How does a small protein grip a stretch of helices where greasy and charged side chains lie side by side? The hydrophobic groups need covering, yet any polar group buried along the way needs a partner to replace the water it loses. That is the problem posed by our target, a bacterial bAvd-like domain-containing protein, and our binder is a nanobody. All the structures here are models, so every effect on binding is a prediction, with no measurement behind it.

Here is the target: MKNFLSTPPPEGFEAPLIHVFCDFYKKIYFISQKIPKRDRFGIFAKIENICLEIINLIIAASLEIKINKFPILTSARIKIETLKRLIRITYELNVIERKKYLNLESDLQEISKMTNGWIKYLK

And here is the starting nanobody: QVQLVESGGGSVQPGESLRLSCQASGRPISDLYVAWYRQAPGKQRELVARIFFPSTTNYGDSAWGRFTISRDNTRNTVYLQMTSLNVEDTAVYYCNGLLSTGDGPGLGTMYWGRGTQVTVSS

Backbone model:
């Protein structure tokens, strides 16, 4: 029976926030490839760099002891707010269309809720 | 402990529709951020659709306009309604759940179903 040849992804402990944020970054990466060179190497270059910094912070928070997680997650929260503003600017400048903007904005709202929830847990 | 069980996969012809189900046990489905991923032979796993609490939805590029994710809390089930299927939609579809309450994102767990096969062939 070929039904048993599929291999599900491994189960295991993984920070849910990193999984969701990486899906968001993949969207950013592929949008960046499809926009004009000026925007790709301008505002989108900044957006991509901030995304990679957030990934680093989420991983660091996952690995650190509890007392050290709070300042790391606070820094990630600030960068997430920066992303929200930059993504809105890309829409206002007509770099991305409304459909793409709304999809990305919904991701960032949920990412922000997850980050804030983690911060509240640590208090 | 959460378990996720997919069902509804099968073989169909191009242009047809299927509805996949992901039934949760161990916790209410409303505690989870639920997503569908798919993996075609020889390809990387990709996001198809996600539903956030309370009901915000988000789609991968391949699913937009053709697929709809929904949640029925009374049946403890998340659905993926797929329409206008084509050969490129052939894949194993996995249900993924992220714990949305309690310990927060850094202390929670991620759960995967075993997958359900969707085959689209003419």
């Amino acid at each position: 029976m070929k039904n048993f040849l599929s291999t599900p992804p491994p189960e295991g402990f993984e920070a849910p926030l990193i999984h969701v944020f990486c899906d968001f970054y993949k969207k950013i990466y592929f949008i960046s490839q499809k926009i004009p060179k000026r925007d790709r190497f301008g505002i989108f270059a900044k957006i991509e760099n901030i995304c990679l910094e957030i990934i680093n912070l989420i991983i660091a928070a996952s690995l650190e002891i509890k007392i050290n997680k709070f300042p790391i997650l606070t820094s990630a929260r600030i960068k997430i707010e920066t992303l929200k503003r930059l993504i809105r600017i890309t829409y206002e400048l007509n770099v991305i269309e409304r459909k793409k903007y709304l999809n990305l904005e919904s991701d960032l709202q949920e990412i922000s809720k997850m980050t804030n929830g983690w911060i509240k847990y640590l208090k | 402990q959460v378990q996720l069980v997919e069902s509804g996969g099968g073989s169909v012809q191009p242009g047809e529709s299927l509805r996949l189900s992901c039934q949760a046990s161990g916790r209410p489905i409303s505690d989870l951020y639920v997503a569908w991923y798919r993996q075609a032979p020889g390809k990387q796993r990709e996001l198809v659709a996600r539903i956030f609490f309370p009901s915000t939805t988000n789609y991968g590029d391949s699913a937009w306009g053709r697929f709809t994710i929904s949640r029925d809390n009374t049946r403890n089930t998340v659905y993926l309604q797929m329409t206008s299927l084509n050969v490129e939609d052939t894949a194993v579809y996995y249900c993924n759940g992220l714990l949305s309450t309690g310990d927060g994102p850094g202390l929670g767990t991620m759960y995967w179903g075993r997958g359900t096969q969707v085959t689209v062939s003419s």

Numbering runs sequentially along each chain, without an antibody scheme. Mutations are always in the nanobody, and each mutant is built on and compared with the best design so far, the incumbent.

We begin with Y33R+S100I. Tyr33, in CDR1, rests against the target's Met114, while Ser100, in CDR3, has no lasting contact. The pair is computed to be favorable and becomes the incumbent. Arg33 forms a salt bridge with the target's Glu110 and Ile100 meets its Pro16, although the binder's Phe52 loses touch with target Val20. Either the charge pairing or the new hydrophobic contact could be responsible.

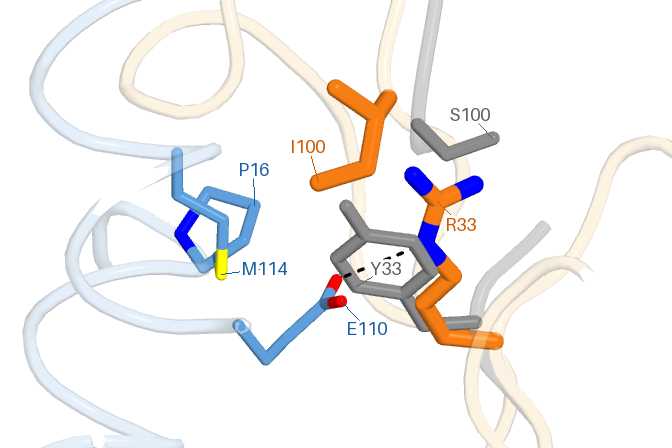
Y33R+S100I beside target Pro16, Glu110 and Met114, with old side chains gray, new ones orange and target residues blue. These views use one predicted model apiece and draw its polar contacts as dashes; the description keeps to bonds found in a majority of the models.

Next is G104F+G108M, in CDR3. Gly104 grazes the target's Trp118 and Tyr121, and Gly108 grazes its Pro16. This mutant is computed to be unfavorable. Phe104 does settle against Tyr121, and Met108 against Pro16 and Met114, so the contacts don't explain the result. Perhaps the loop needs the flexibility of one of these glycines.

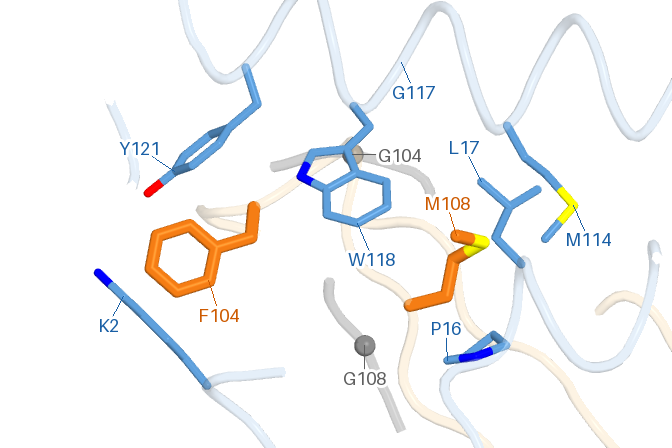
G104F+G108M near target Pro16, Met114, Trp118 and Tyr121.

Now consider N58S, in CDR2. Asn58 hydrogen-bonds to the target's Lys27, Asn103, Ser106 and Asp107, and to the backbone of Asn103. The swap is computed to be favorable, and we carry it forward. Ser58 keeps the side-chain bonds to Lys27, Asn103 and Asp107, while the backbones of the binder's Thr57 and Tyr59 gain bonds to Ser106 and Lys27, respectively. A smaller side chain probably lets the whole strand sit more snugly against the helices.

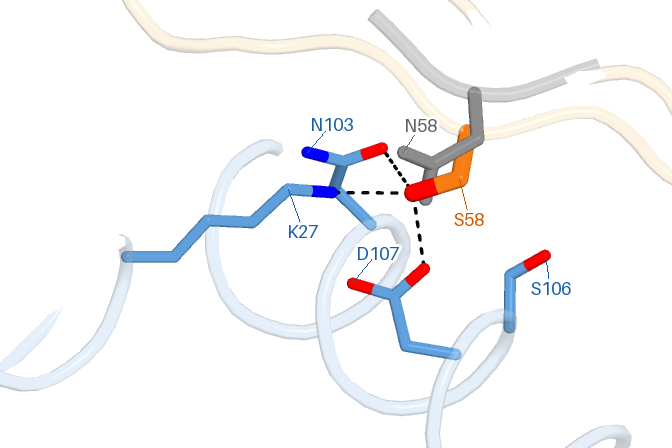
N58S among target Lys27, Asn103, Ser106 and Asp107.

S58T+M110H changes that serine, with its polar network, along with CDR3's Met110, which lies against the target's Glu14 and His19. It is computed to be strongly unfavorable. Thr58 retains the serine's bonds, adds one to the Asn103 backbone and presses on Asp107. His110 keeps only His19, which the binder's Leu98 stops touching. The extra methyl may crowd the polar site, or the histidine ring may be a poor stand-in for flexible methionine.

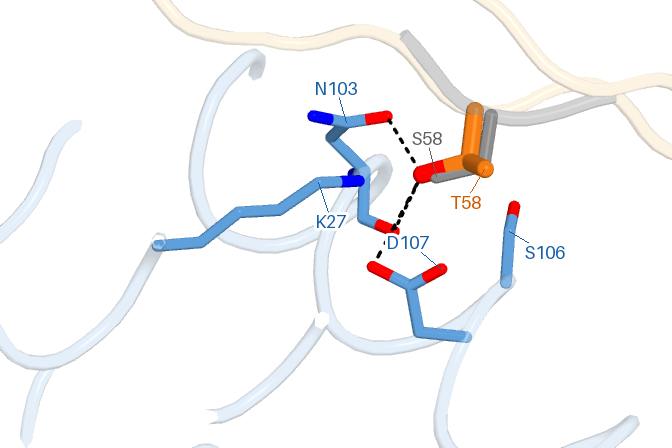
S58T with target Lys27, Asn103, Ser106 and Asp107.

In T57I+P105S, we replace CDR2's Thr57, whose backbone bonds to target Ser106, and CDR3's Pro105, which lies against target Met114, Gly117 and Trp118 and makes a backbone bond to Leu17. The effect is computed to be about neutral, so the incumbent stays. Ile57 preserves the backbone bond, which needs no particular side chain. Ser105 keeps only Trp118, suggesting that the proline's other contacts are dispensable.

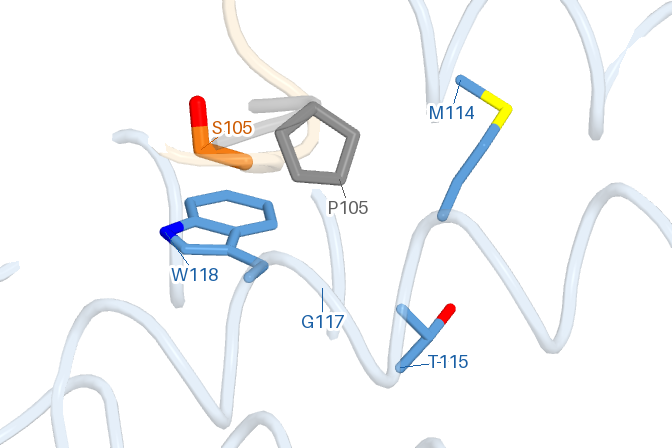
P105S near target Met114, Gly117 and Trp118.

What about P54D+M110F? Pro54, in CDR2, just brushes the target's Lys113, and Met110 sits on its Glu14 and His19. This combination is computed to be highly unfavorable. No reliable binding arrangement emerges, so we have no new contacts to read. Both mutants lacking Met110 have now fared badly, which casts suspicion there, but losing the proline could also disturb CDR2.

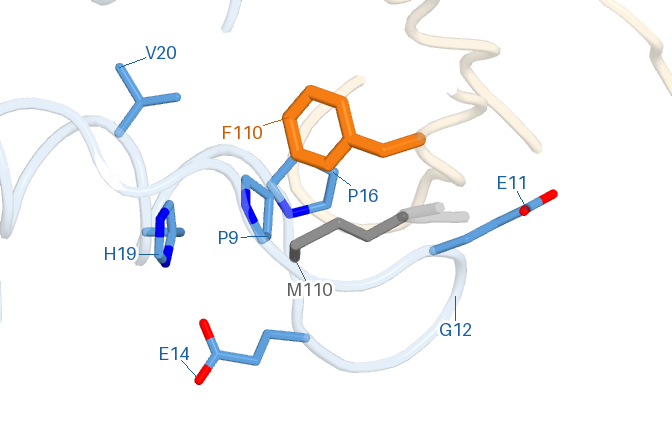
M110F near target Glu14, Pro16, His19 and Val20.

With P28T+G102P we move to the periphery. CDR1's Pro28 has no stable partner, and CDR3's Gly102 only skims target Tyr121. The change is computed to be essentially neutral and is not kept. Neither new residue holds a contact, so these positions probably have little say in the interface.

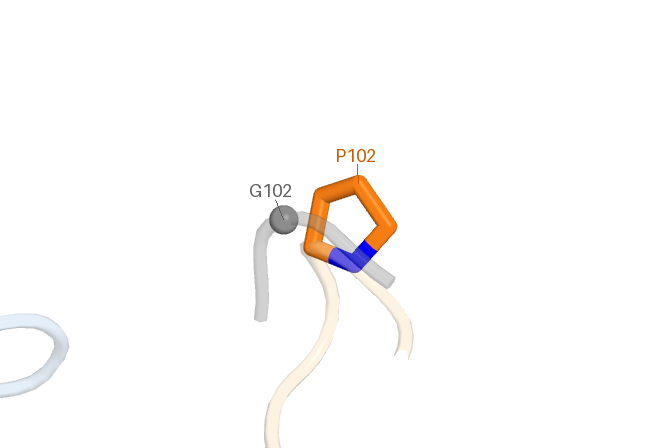
G102P, with no target residue near enough to draw.

D31S+R33H alters CDR1, where Asp31 makes no persistent contact and Arg33 has its salt bridge to target Glu110. The mutant is computed to be favorable and takes over as incumbent. Neither new residue engages the target steadily. Instead, the binder's Thr56 packs against Glu110 and hydrogen-bonds to it, and its Tyr37 gains packing on target His19, while Thr57 loses its backbone bond. The benefit seems indirect, perhaps a slight resettling of the binder, and we cannot assign it to either mutation. Evidently that salt bridge is not essential.

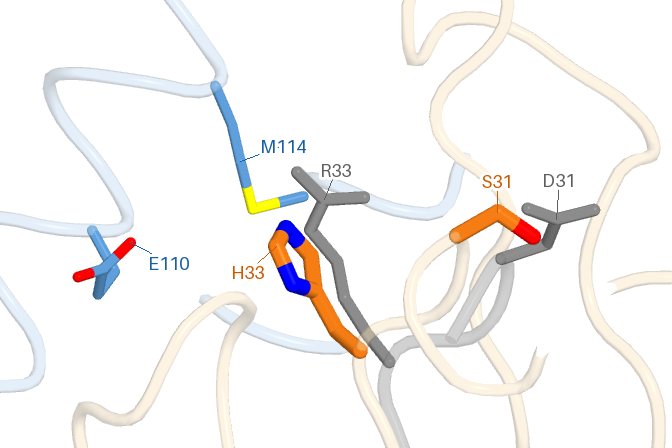
D31S+R33H with target Glu110 and Met114.

G104Y+L107F puts aromatic rings into CDR3, where Gly104 lightly touches target Tyr121 and Leu107 lightly touches target Pro16. The result is computed to be roughly neutral, leaving the incumbent in place. Tyr104 still only grazes Tyr121, while Phe107 reaches the target's Ser62. This edge appears to have room for bulk without rewarding it.

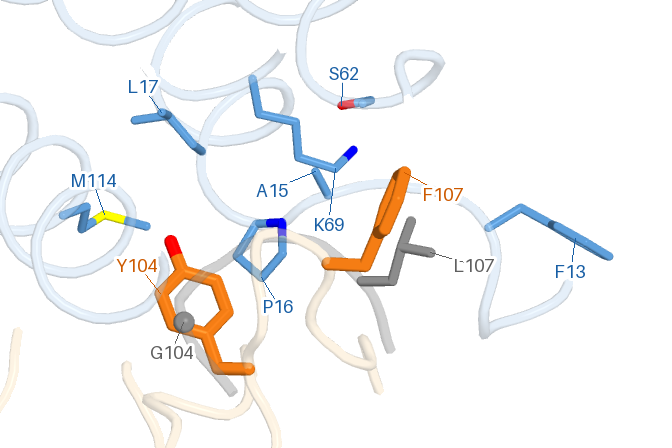
G104Y+L107F near target Phe13, Pro16, Ser62 and Met114.

Then comes S58N+G102K. Ser58 bonds to target Lys27, Asn103 and Asp107, and Gly102 sits at the fringe of target Tyr121. Together these mutations are computed to be unfavorable. Asn58 recovers its old, larger bond network, but the binder's Thr56 no longer rests on target Ser106, and Lys102 remains marginal. The asparagine is the likelier cause, given the earlier single swap. More hydrogen bonds from one side chain need not mean a better fit for its neighbors.

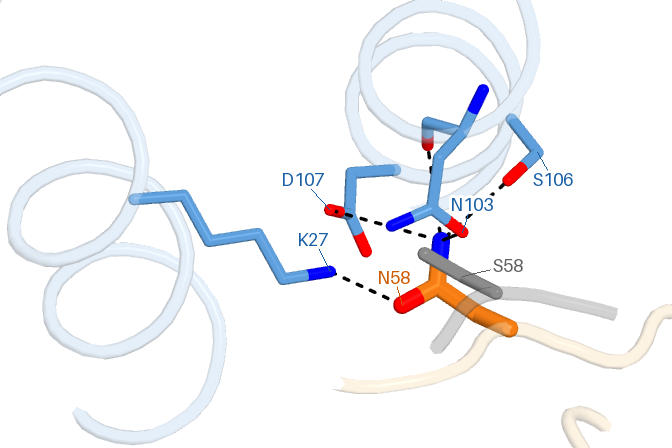
S58N among target Lys27, Asn103, Ser106 and Asp107.

R50I+F52E takes us into CDR2, where Arg50 forms a salt bridge with target Asp23 and Phe52 lies across target Val20 and Glu110. The outcome is computed to be severely unfavorable, and the complex can no longer be modeled with confidence. Plausibly, isoleucine deprives Asp23 of its countercharge, while glutamate brings a negative charge to a spot that is partly greasy and already acidic.

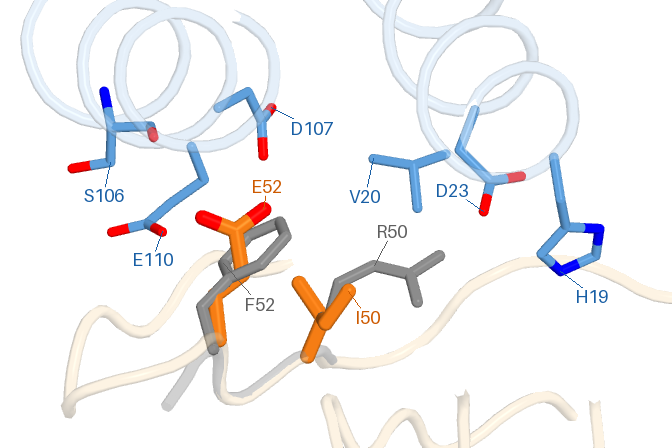
R50I+F52E laid onto the incumbent's pose, near target Val20, Asp23 and Glu110.

In F52V+L107F, Phe52 again starts on target Val20 and Glu110, and Leu107 at the edge of target Pro16. This one is computed to be unfavorable. Val52 reaches only Glu110, and Phe107 meets target Phe13 and Ser62. The binder's His33 picks up Glu110 and Met114, but Thr56 lets go of Glu110 and the Arg50 salt bridge disappears. The large ring at 52 may help hold its neighbors in register.

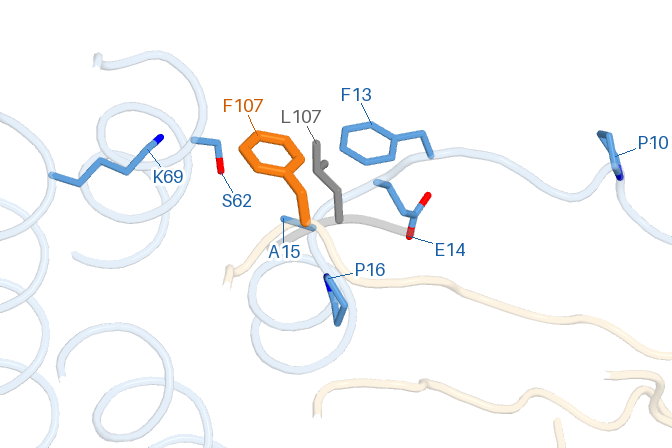
L107F near target Phe13, Pro16 and Ser62.

Now take L107F alone, replacing the leucine that skims target Pro16. It is computed to be close to neutral, and the incumbent stands. Phe107 makes only glancing contact with target Pro16, Lys69 and Trp118. That points to F52V as the source of the previous loss.

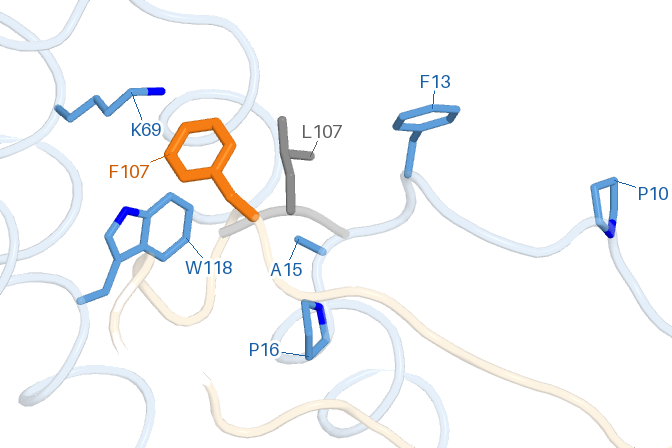
L107F near target Pro16, Lys69 and Trp118.

T56Y+N96T replaces CDR2's Thr56, which rests on target Ser106 and Glu110 and hydrogen-bonds to the latter, and CDR3's Asn96, which brushes target His19. The pair is computed to be markedly unfavorable. With no trustworthy complex to inspect, we can only guess that tyrosine is too large for the threonine's place, or that Asn96 supports the base of CDR3.

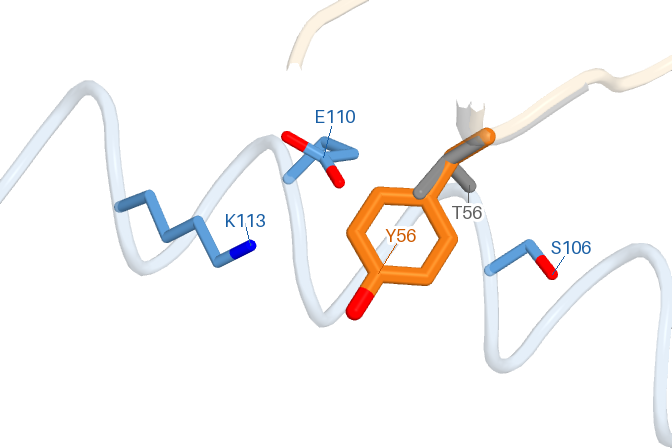
T56Y laid onto the incumbent's pose, beside target Ser106, Glu110 and Lys113.

P105A+G106D acts on CDR3, where Pro105 lies on target Trp118 and Gly106 grazes target Ala15, Pro16 and Trp118. It is computed to be very unfavorable. The binder shifts position, neither new residue holds a contact, and its Tyr37 loses packing on target His19 and Asp23. Since serine was tolerated at 105, the aspartate is the stronger suspect, because it puts charge by a hydrophobic patch and restricts the backbone.

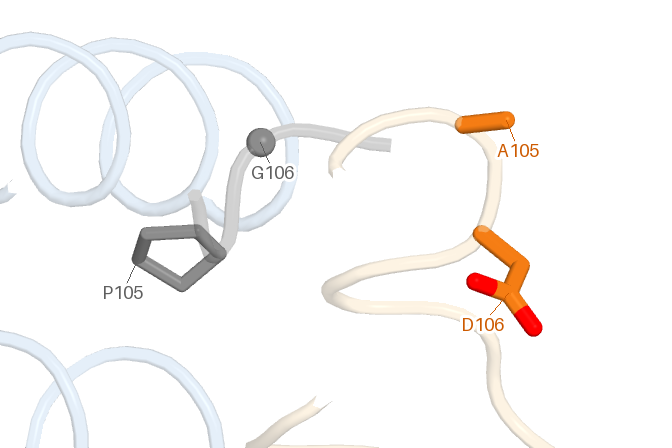
P105A+G106D with the old binder laid onto the new pose and no target residue near enough to draw.

The best design overall therefore carries D31S+Y33H+N58S+S100I. Relative to the start it is computed to be strongly favorable, and its interface is modeled with confidence.

Its sequence is: QVQLVESGGGSVQPGESLRLSCQASGRPISSLHVAWYRQAPGKQRELVARIFFPSTTSYGDSAWGRFTISRDNTRNTVYLQMTSLNVEDTAVYYCNGLLITGDGPGLGTMYWGRGTQVTVSS

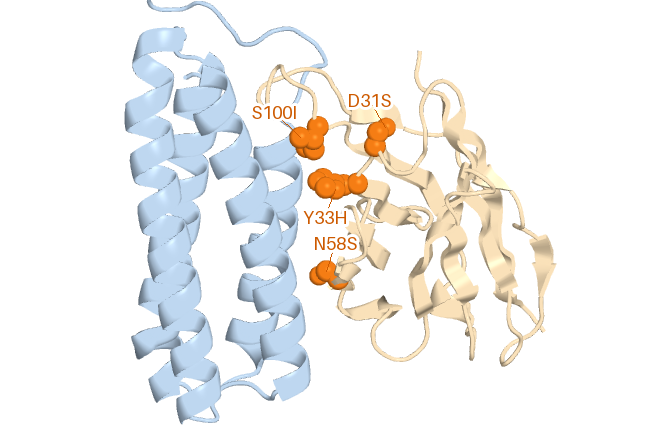
The final complex, with the target pale blue, the binder pale orange and side chains that differ from the start as orange spheres.

So what does this target want? The predictions favor a polar core, with the binder's Arg50 pairing with target Asp23 and its Tyr37 bonding to His19 and Asp23. In CDR2 they favor a large aromatic at 52 over target Val20, and small hydroxyl side chains at 56, facing Glu110, and at 58, among Lys27, Asn103 and Asp107. The framework contributes too, though its contacts go untested, with Asp61 meeting target Lys34 and Lys100, and Trp64 lying on Lys99 and Asn103. CDR3 supplies hydrophobic cover, with Leu98 on target Pro16, Ile100 on Met114 and Met110 on Glu14 and His19.

The predictions argue against shrinking the binder's Phe52 or enlarging its Ser58. Less certainly, because those mutations come in pairs, they warn against removing Arg50 or putting rings at 56 or 110, an acid at 52 or 106, or bulk at 108. Above all, they favor side chains that let their neighbors fit, even at the price of a contact of their own.